Nanobody substitutions against the phytocyanin domain of early nodulin-like protein 16

The starting design was a 125-residue nanobody (VHH) that sat against short helices and neighbouring loops in the phytocyanin domain of Arabidopsis thaliana early nodulin-like protein 16. All structures and binding effects described here were computed, and would need confirming by experiment.

Target sequence: KRWTVGDNKFWNPNINYTIWAQDKHFYLDDWLYFVYERNQYNVIEVNETNYISCNPNNPIANWSRGAGRDLVHLNVTRHYYLISGNGGGCYGGMKLAVLVEK

Starting design: DVQLVESGGGLVQPGGSLRLSCAASGFTLSSYHMGWFRQAPGKEREFIGAILPGSDNTYYADSEQGRFTISRDNSKNTLYLQMNSLRPEDTAVYYCAKLASPRLSVVFPENYGYWGQGTLVTVSS

Numbering runs sequentially along each chain, without an antibody scheme. In the binder's CDR3, Pro102 and Arg103 met the helix bearing target Tyr51 and Ile52, Leu104 lay on target Thr18, and Val107 on target Gly92. Binder Phe108 covered target Asn14 to Asn16, the last of which formed hydrogen bonds with binder Glu110 and Asn111. From CDR2, Leu52 and Tyr59 rested against target Tyr91. All substitutions below were in the binder.

Arg103→Leu in CDR3 was predicted to strengthen binding greatly. Arginine had formed a salt bridge with target Glu48 and hydrogen bonds with target Tyr51, His79 and Tyr81. Leucine gave these up and lay against target Tyr51 and Ile52. This nonpolar patch may have suited a compact hydrophobic side chain better than a flexible, charged one that is costly to remove from water. The variant became the parent sequence.

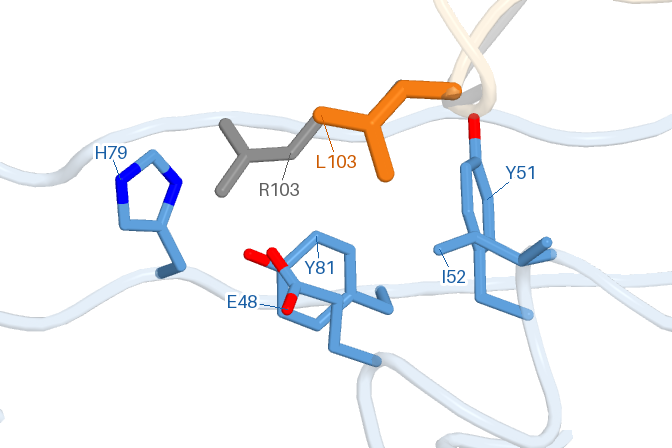
Arg103→Leu with target Glu48, Tyr51, Ile52, His79 and Tyr81, showing the old side chain in gray, the new one in orange and target residues in blue. The close-ups each come from a single predicted structure, whose polar contacts are dashed; the text goes by what most predictions agree on, which may be fewer bonds.

Variant Val107→Asn, in CDR3, showed a loss in predicted affinity. Asparagine kept valine's contact with target Gly92 and added hydrogen bonds to that residue's backbone and to target Asn14, while binder His33 and Leu52 also gained contacts. The new bonds perhaps failed to repay the cost of burying an amide. Valine stayed.

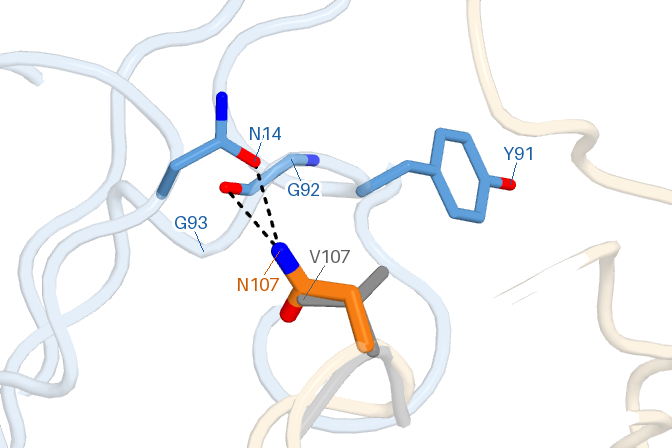
Val107→Asn with target Asn14, Tyr91, Gly92 and Gly93.

The binder was changed by Leu52→Trp/Leu103→Glu/Ser105→Glu/Phe108→Glu. What followed was a large predicted impairment, with no reliable binding pose. Leu103 had covered target Tyr51 and Ile52, and Phe108 the target loop around Asn16. Exchanging both for carboxylates plausibly removed important packing, although no single substitution could be blamed. The set was dropped.

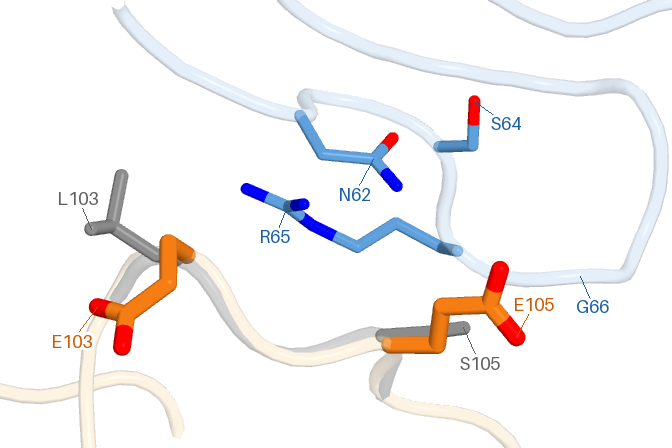
Leu103→Glu/Ser105→Glu, with the parent overlaid on the variant, beside target Asn62, Ser64, Arg65 and Gly66.

Computed affinity after Tyr59→Phe in CDR2 probably stood below that of the parent sequence. Without its hydroxyl, the ring still met target Tyr91 and also reached target Gly92, so the contacts offered no clear explanation. Tyrosine was retained.

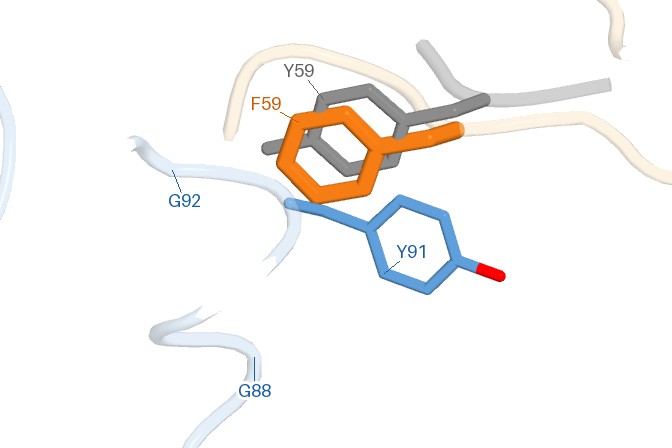
Tyr59→Phe with target Gly88, Tyr91 and Gly92.

The Tyr59→Met/Pro102→Met/Glu110→Gln/Asn111→Arg form performed far worse in the predictions than the parent sequence, and was discarded. It could not be placed with confidence. The set altered both hydrogen-bond partners of target Asn16 along with residues lying on target Tyr91 and Ile52, and any of these changes might have contributed.

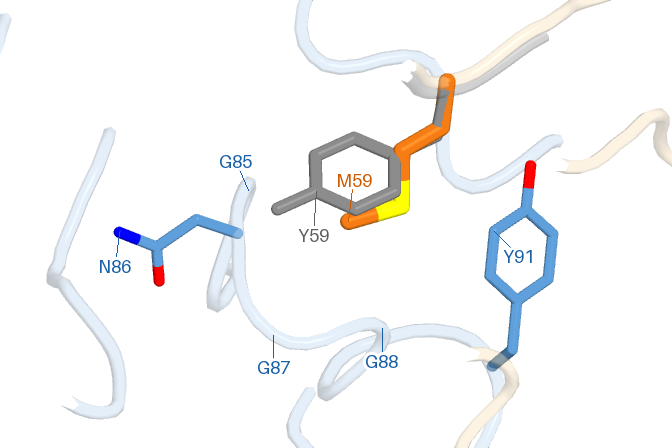
Tyr59→Met, with the parent overlaid on the variant, beside target Gly85 to Gly88 and Tyr91.

Carrying Leu52→Val/Tyr59→Ile/Leu104→Tyr/Glu110→Ile, the nanobody was expected to bind far more weakly than the parent sequence. Its pose was uncertain. Isoleucine's side chain could not reproduce glutamate's hydrogen bond to target Asn16, but the residues facing target Tyr91 and Thr18 had changed too, leaving the cause unresolved. None was kept.

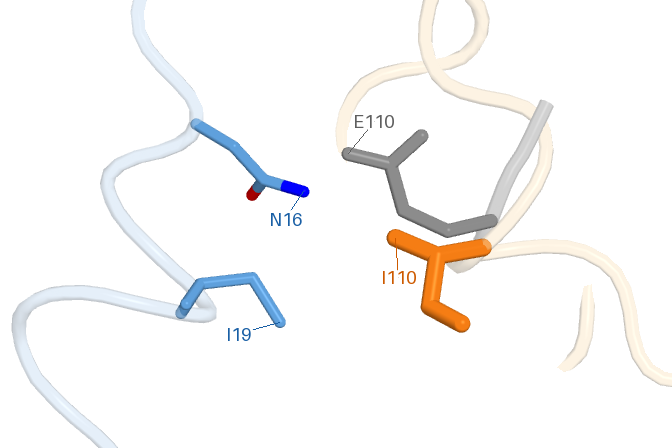
Glu110→Ile with target Asn16 and Ile19.

Ser105→Asn in CDR3 was predicted to weaken binding greatly. Serine had only grazed target Tyr91, Gly93 and Lys95, yet this substitution alone left no dependable pose. The position may have had little room for a larger side chain, either against the target or within the loop. The parent sequence stood.

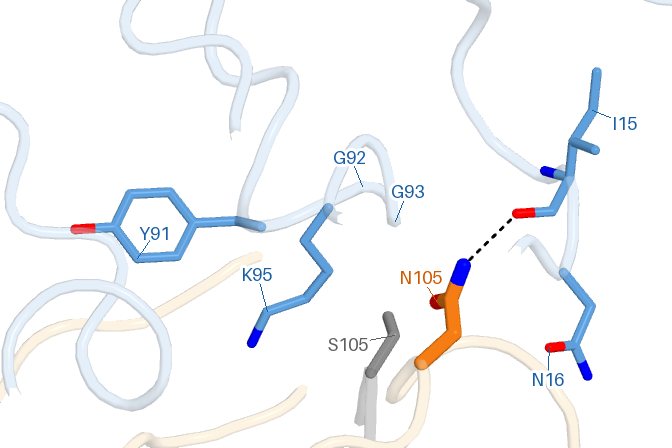
Ser105→Asn with target Ile15, Asn16, Tyr91, Gly93 and Lys95.

Variant His33→Phe/Tyr59→Ile/Leu103→Met/Ser105→Glu showed a large loss in computed affinity and was set aside. No trustworthy pose emerged. Crowding at binder position 105 was again possible, but could not be separated from the changes to His33 in CDR1 and Leu103, both beside target Ile52, or to Tyr59 on target Tyr91.

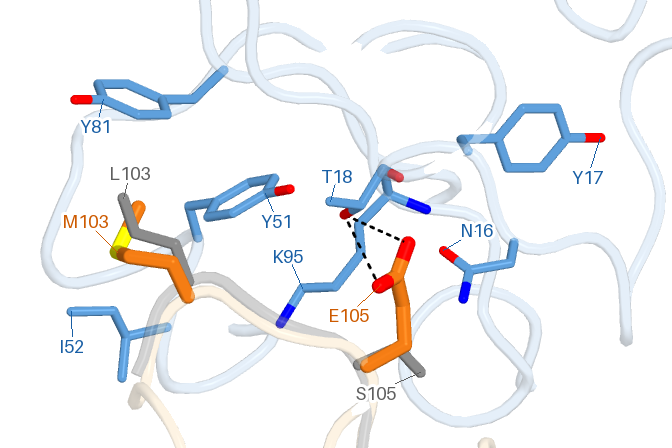
Leu103→Met/Ser105→Glu with target Thr18, Tyr51, Ile52, Tyr81 and Lys95.

The binder was changed by Leu52→Ile/Gly54→Asn/Ser105→Gly/Val106→Ile, and the predicted result was enhanced binding. Binder Ile52 settled against target Tyr91, which leucine had only brushed, and binder Ile106 reached the same ring where valine had made no lasting contact. Binder Gly105 lightly touched target Lys95, while binder Asn54 had no steady partner. Fuller hydrophobic cover of the tyrosine was a plausible reason, though no substitution was isolated. All four entered the parent sequence.

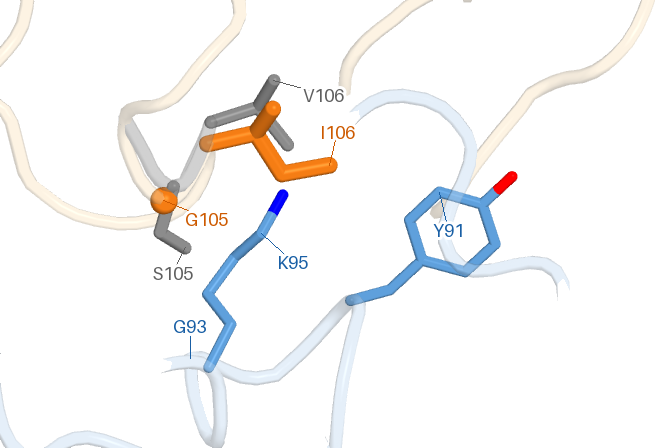
Ser105→Gly/Val106→Ile with target Tyr91, Gly93 and Lys95.

Modelled affinity after Leu104→Asp in CDR3 stood below that of the parent sequence. Aspartate stayed on target Thr18 and added a hydrogen bond to it. Elsewhere, binder Leu103 gained a backbone hydrogen bond to target Tyr51, while binder Glu110 lost contact with target Ile19. Partly burying a charge may have cost more than the bonds returned, and leucine was kept.

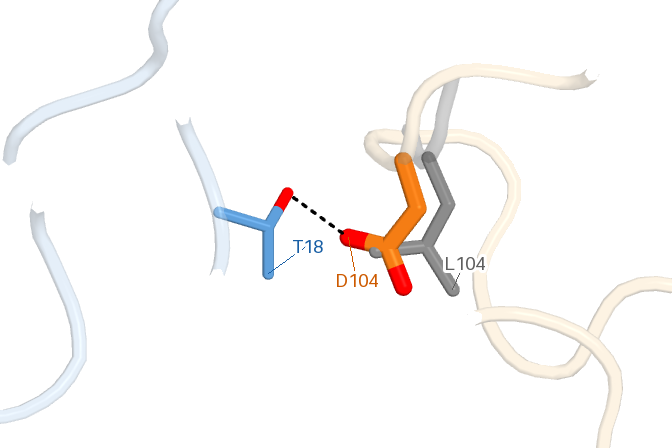
Leu104→Asp with target Thr18.

The Ser30→Arg/Asn54→Gly/Leu99→Asn/Gly105→Ala form was predicted to perform about on a par with the parent sequence. Binder positions 30, 54 and 99 made no persistent target contact before or after. Alanine rested on target Lys95 and binder His33 gained a hydrogen bond, but binder Phe108 lost touch with target Gly93. A methyl group at position 105 thus seemed tolerable in this company. The set was not carried forward.

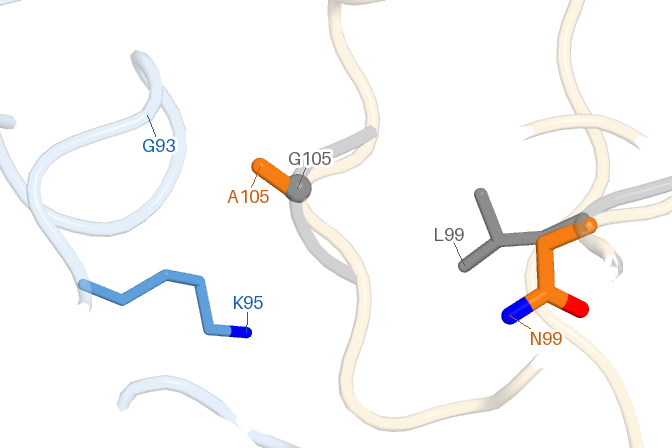
Gly105→Ala/Leu99→Asn with target Gly93 and Lys95.

Carrying Pro53→Arg in CDR2, the nanobody was expected to bind more strongly than the parent sequence. Proline had made no steady contact, whereas arginine lay against target Ile52, and binder His33 gained a hydrogen bond to that residue's backbone. No salt bridge appeared, so the benefit may have come from arginine's long aliphatic stem or from freeing the loop of proline's constraint. This became the parent sequence.

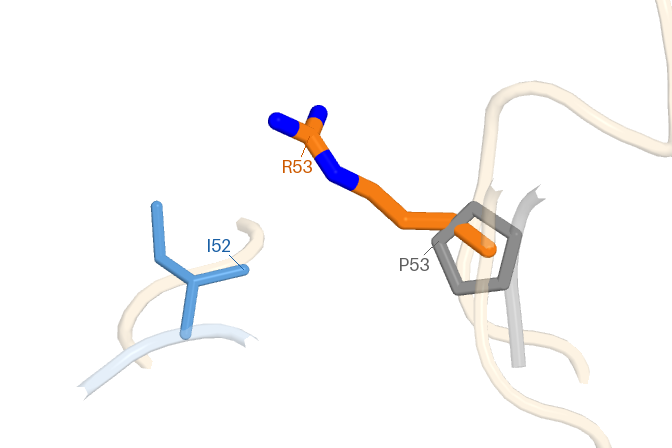
Pro53→Arg with target Ile52.

Glu110→Thr in CDR3 was predicted to weaken binding slightly. Glutamate had hydrogen-bonded to target Asn16 and leaned on target Ile19. Threonine only skimmed the asparagine, apparently being too short to do either job. Glutamate remained.

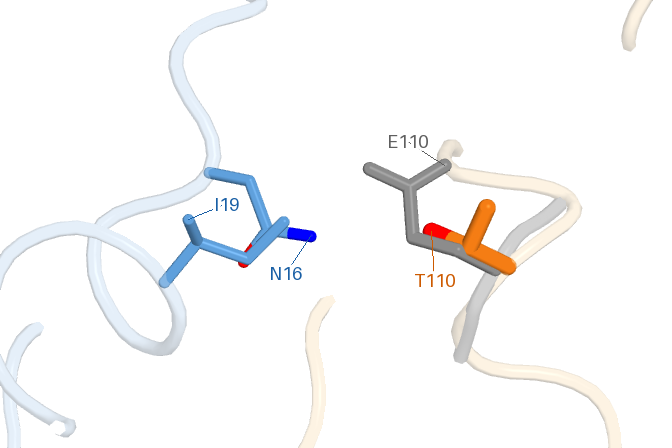
Glu110→Thr with target Asn16 and Ile19.

Variant Arg53→Phe showed a loss in modelled affinity. Phenylalanine kept the contact with target Ile52 and added target Ser53, while binder Tyr59 reached target Gly88. These extra contacts did not explain the decline. Arginine was retained.

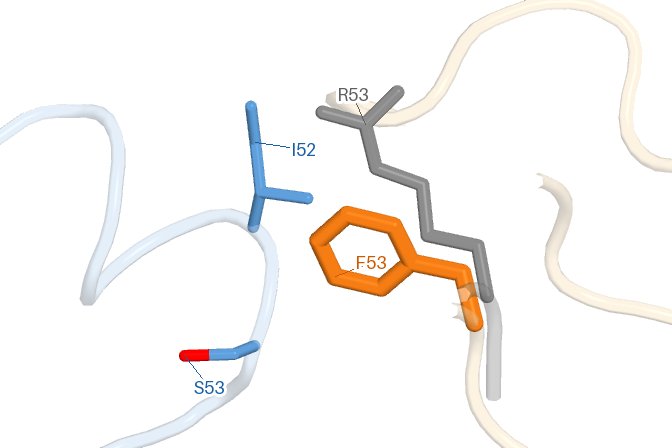
Arg53→Phe with target Ile52 and Ser53.

The binder was changed by His33→Met/Arg53→Val/Gly105→Asp/Glu110→Leu. Severe impairment of predicted binding followed, without a well-defined pose. The set removed the side chains that hydrogen-bonded to target Ile52 and Asn16, shortened binder residue 53 and put a charge at position 105. Their separate effects were unknown, and none was adopted.

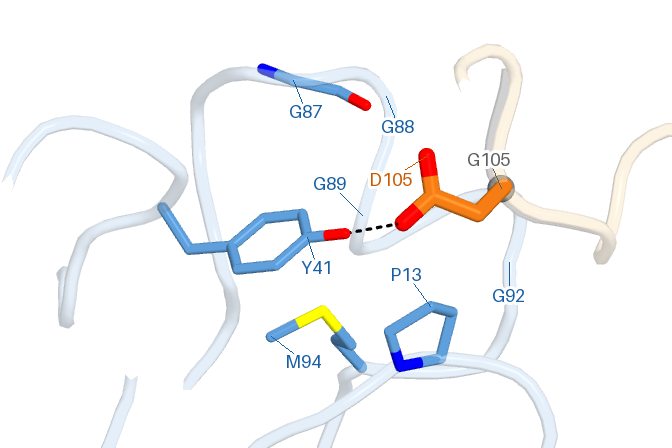
Gly105→Asp, with the parent overlaid on the variant, beside target Pro13, Tyr41, Gly88, Gly92 and Met94.

Predicted affinity after Tyr59→Leu stood far below that of the parent sequence. Tyrosine had spanned target Tyr91 and Gly92, whereas leucine met only Tyr91. Together with the probable decline for phenylalanine, this suggested that the flat aromatic ring mattered and that the hydroxyl might also help. Tyrosine stayed.

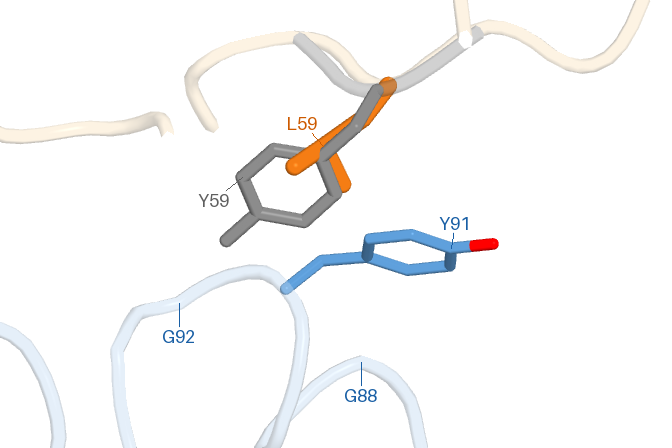
Tyr59→Leu with target Gly88, Tyr91 and Gly92.

The best design overall carried Leu52→Ile/Pro53→Arg/Gly54→Asn/Arg103→Leu/Ser105→Gly/Val106→Ile. It was predicted to bind far better than the starting design, through a confidently modelled interface.

Final design: DVQLVESGGGLVQPGGSLRLSCAASGFTLSSYHMGWFRQAPGKEREFIGAIIRNSDNTYYADSEQGRFTISRDNSKNTLYLQMNSLRPEDTAVYYCAKLASPLLGIVFPENYGYWGQGTLVTVSS

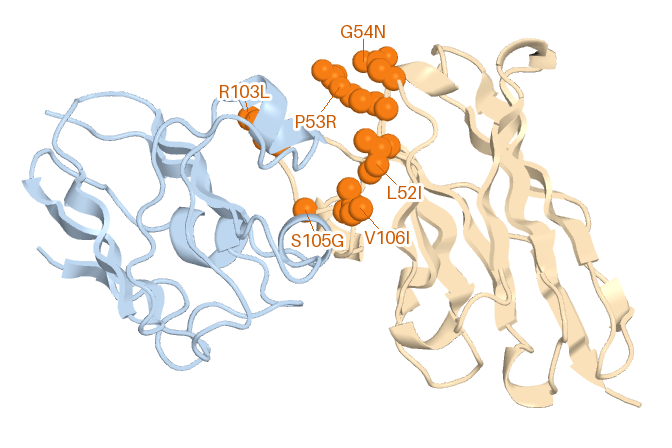
The whole final complex, with the target in pale blue, the binder in pale orange and side chains that differ from the start as orange spheres.

The predictions favored a binder that covered two nonpolar patches. At target Tyr51 and Ile52, they preferred leucine to arginine at binder position 103, with binder Pro102 and Arg53 lying against the isoleucine and His33 hydrogen-bonding to its backbone. At target Tyr91, they favored tyrosine at binder position 59 and, as part of a combined change, isoleucines at 52 and 106. Hydrophobic binder Leu104, Val107 and Phe108 completed the packing, while binder Glu110 and Asn111 supplied polar partners for target Asn16. Binder position 105 appeared to need a small residue such as glycine, alanine or serine.

The predictions disfavored larger side chains at binder position 105, leucine at 59, phenylalanine at 53 and, mildly, threonine at 110. They also went against trading the hydrophobic side chains at 104 and 107 for polar ones, even when that added hydrogen bonds.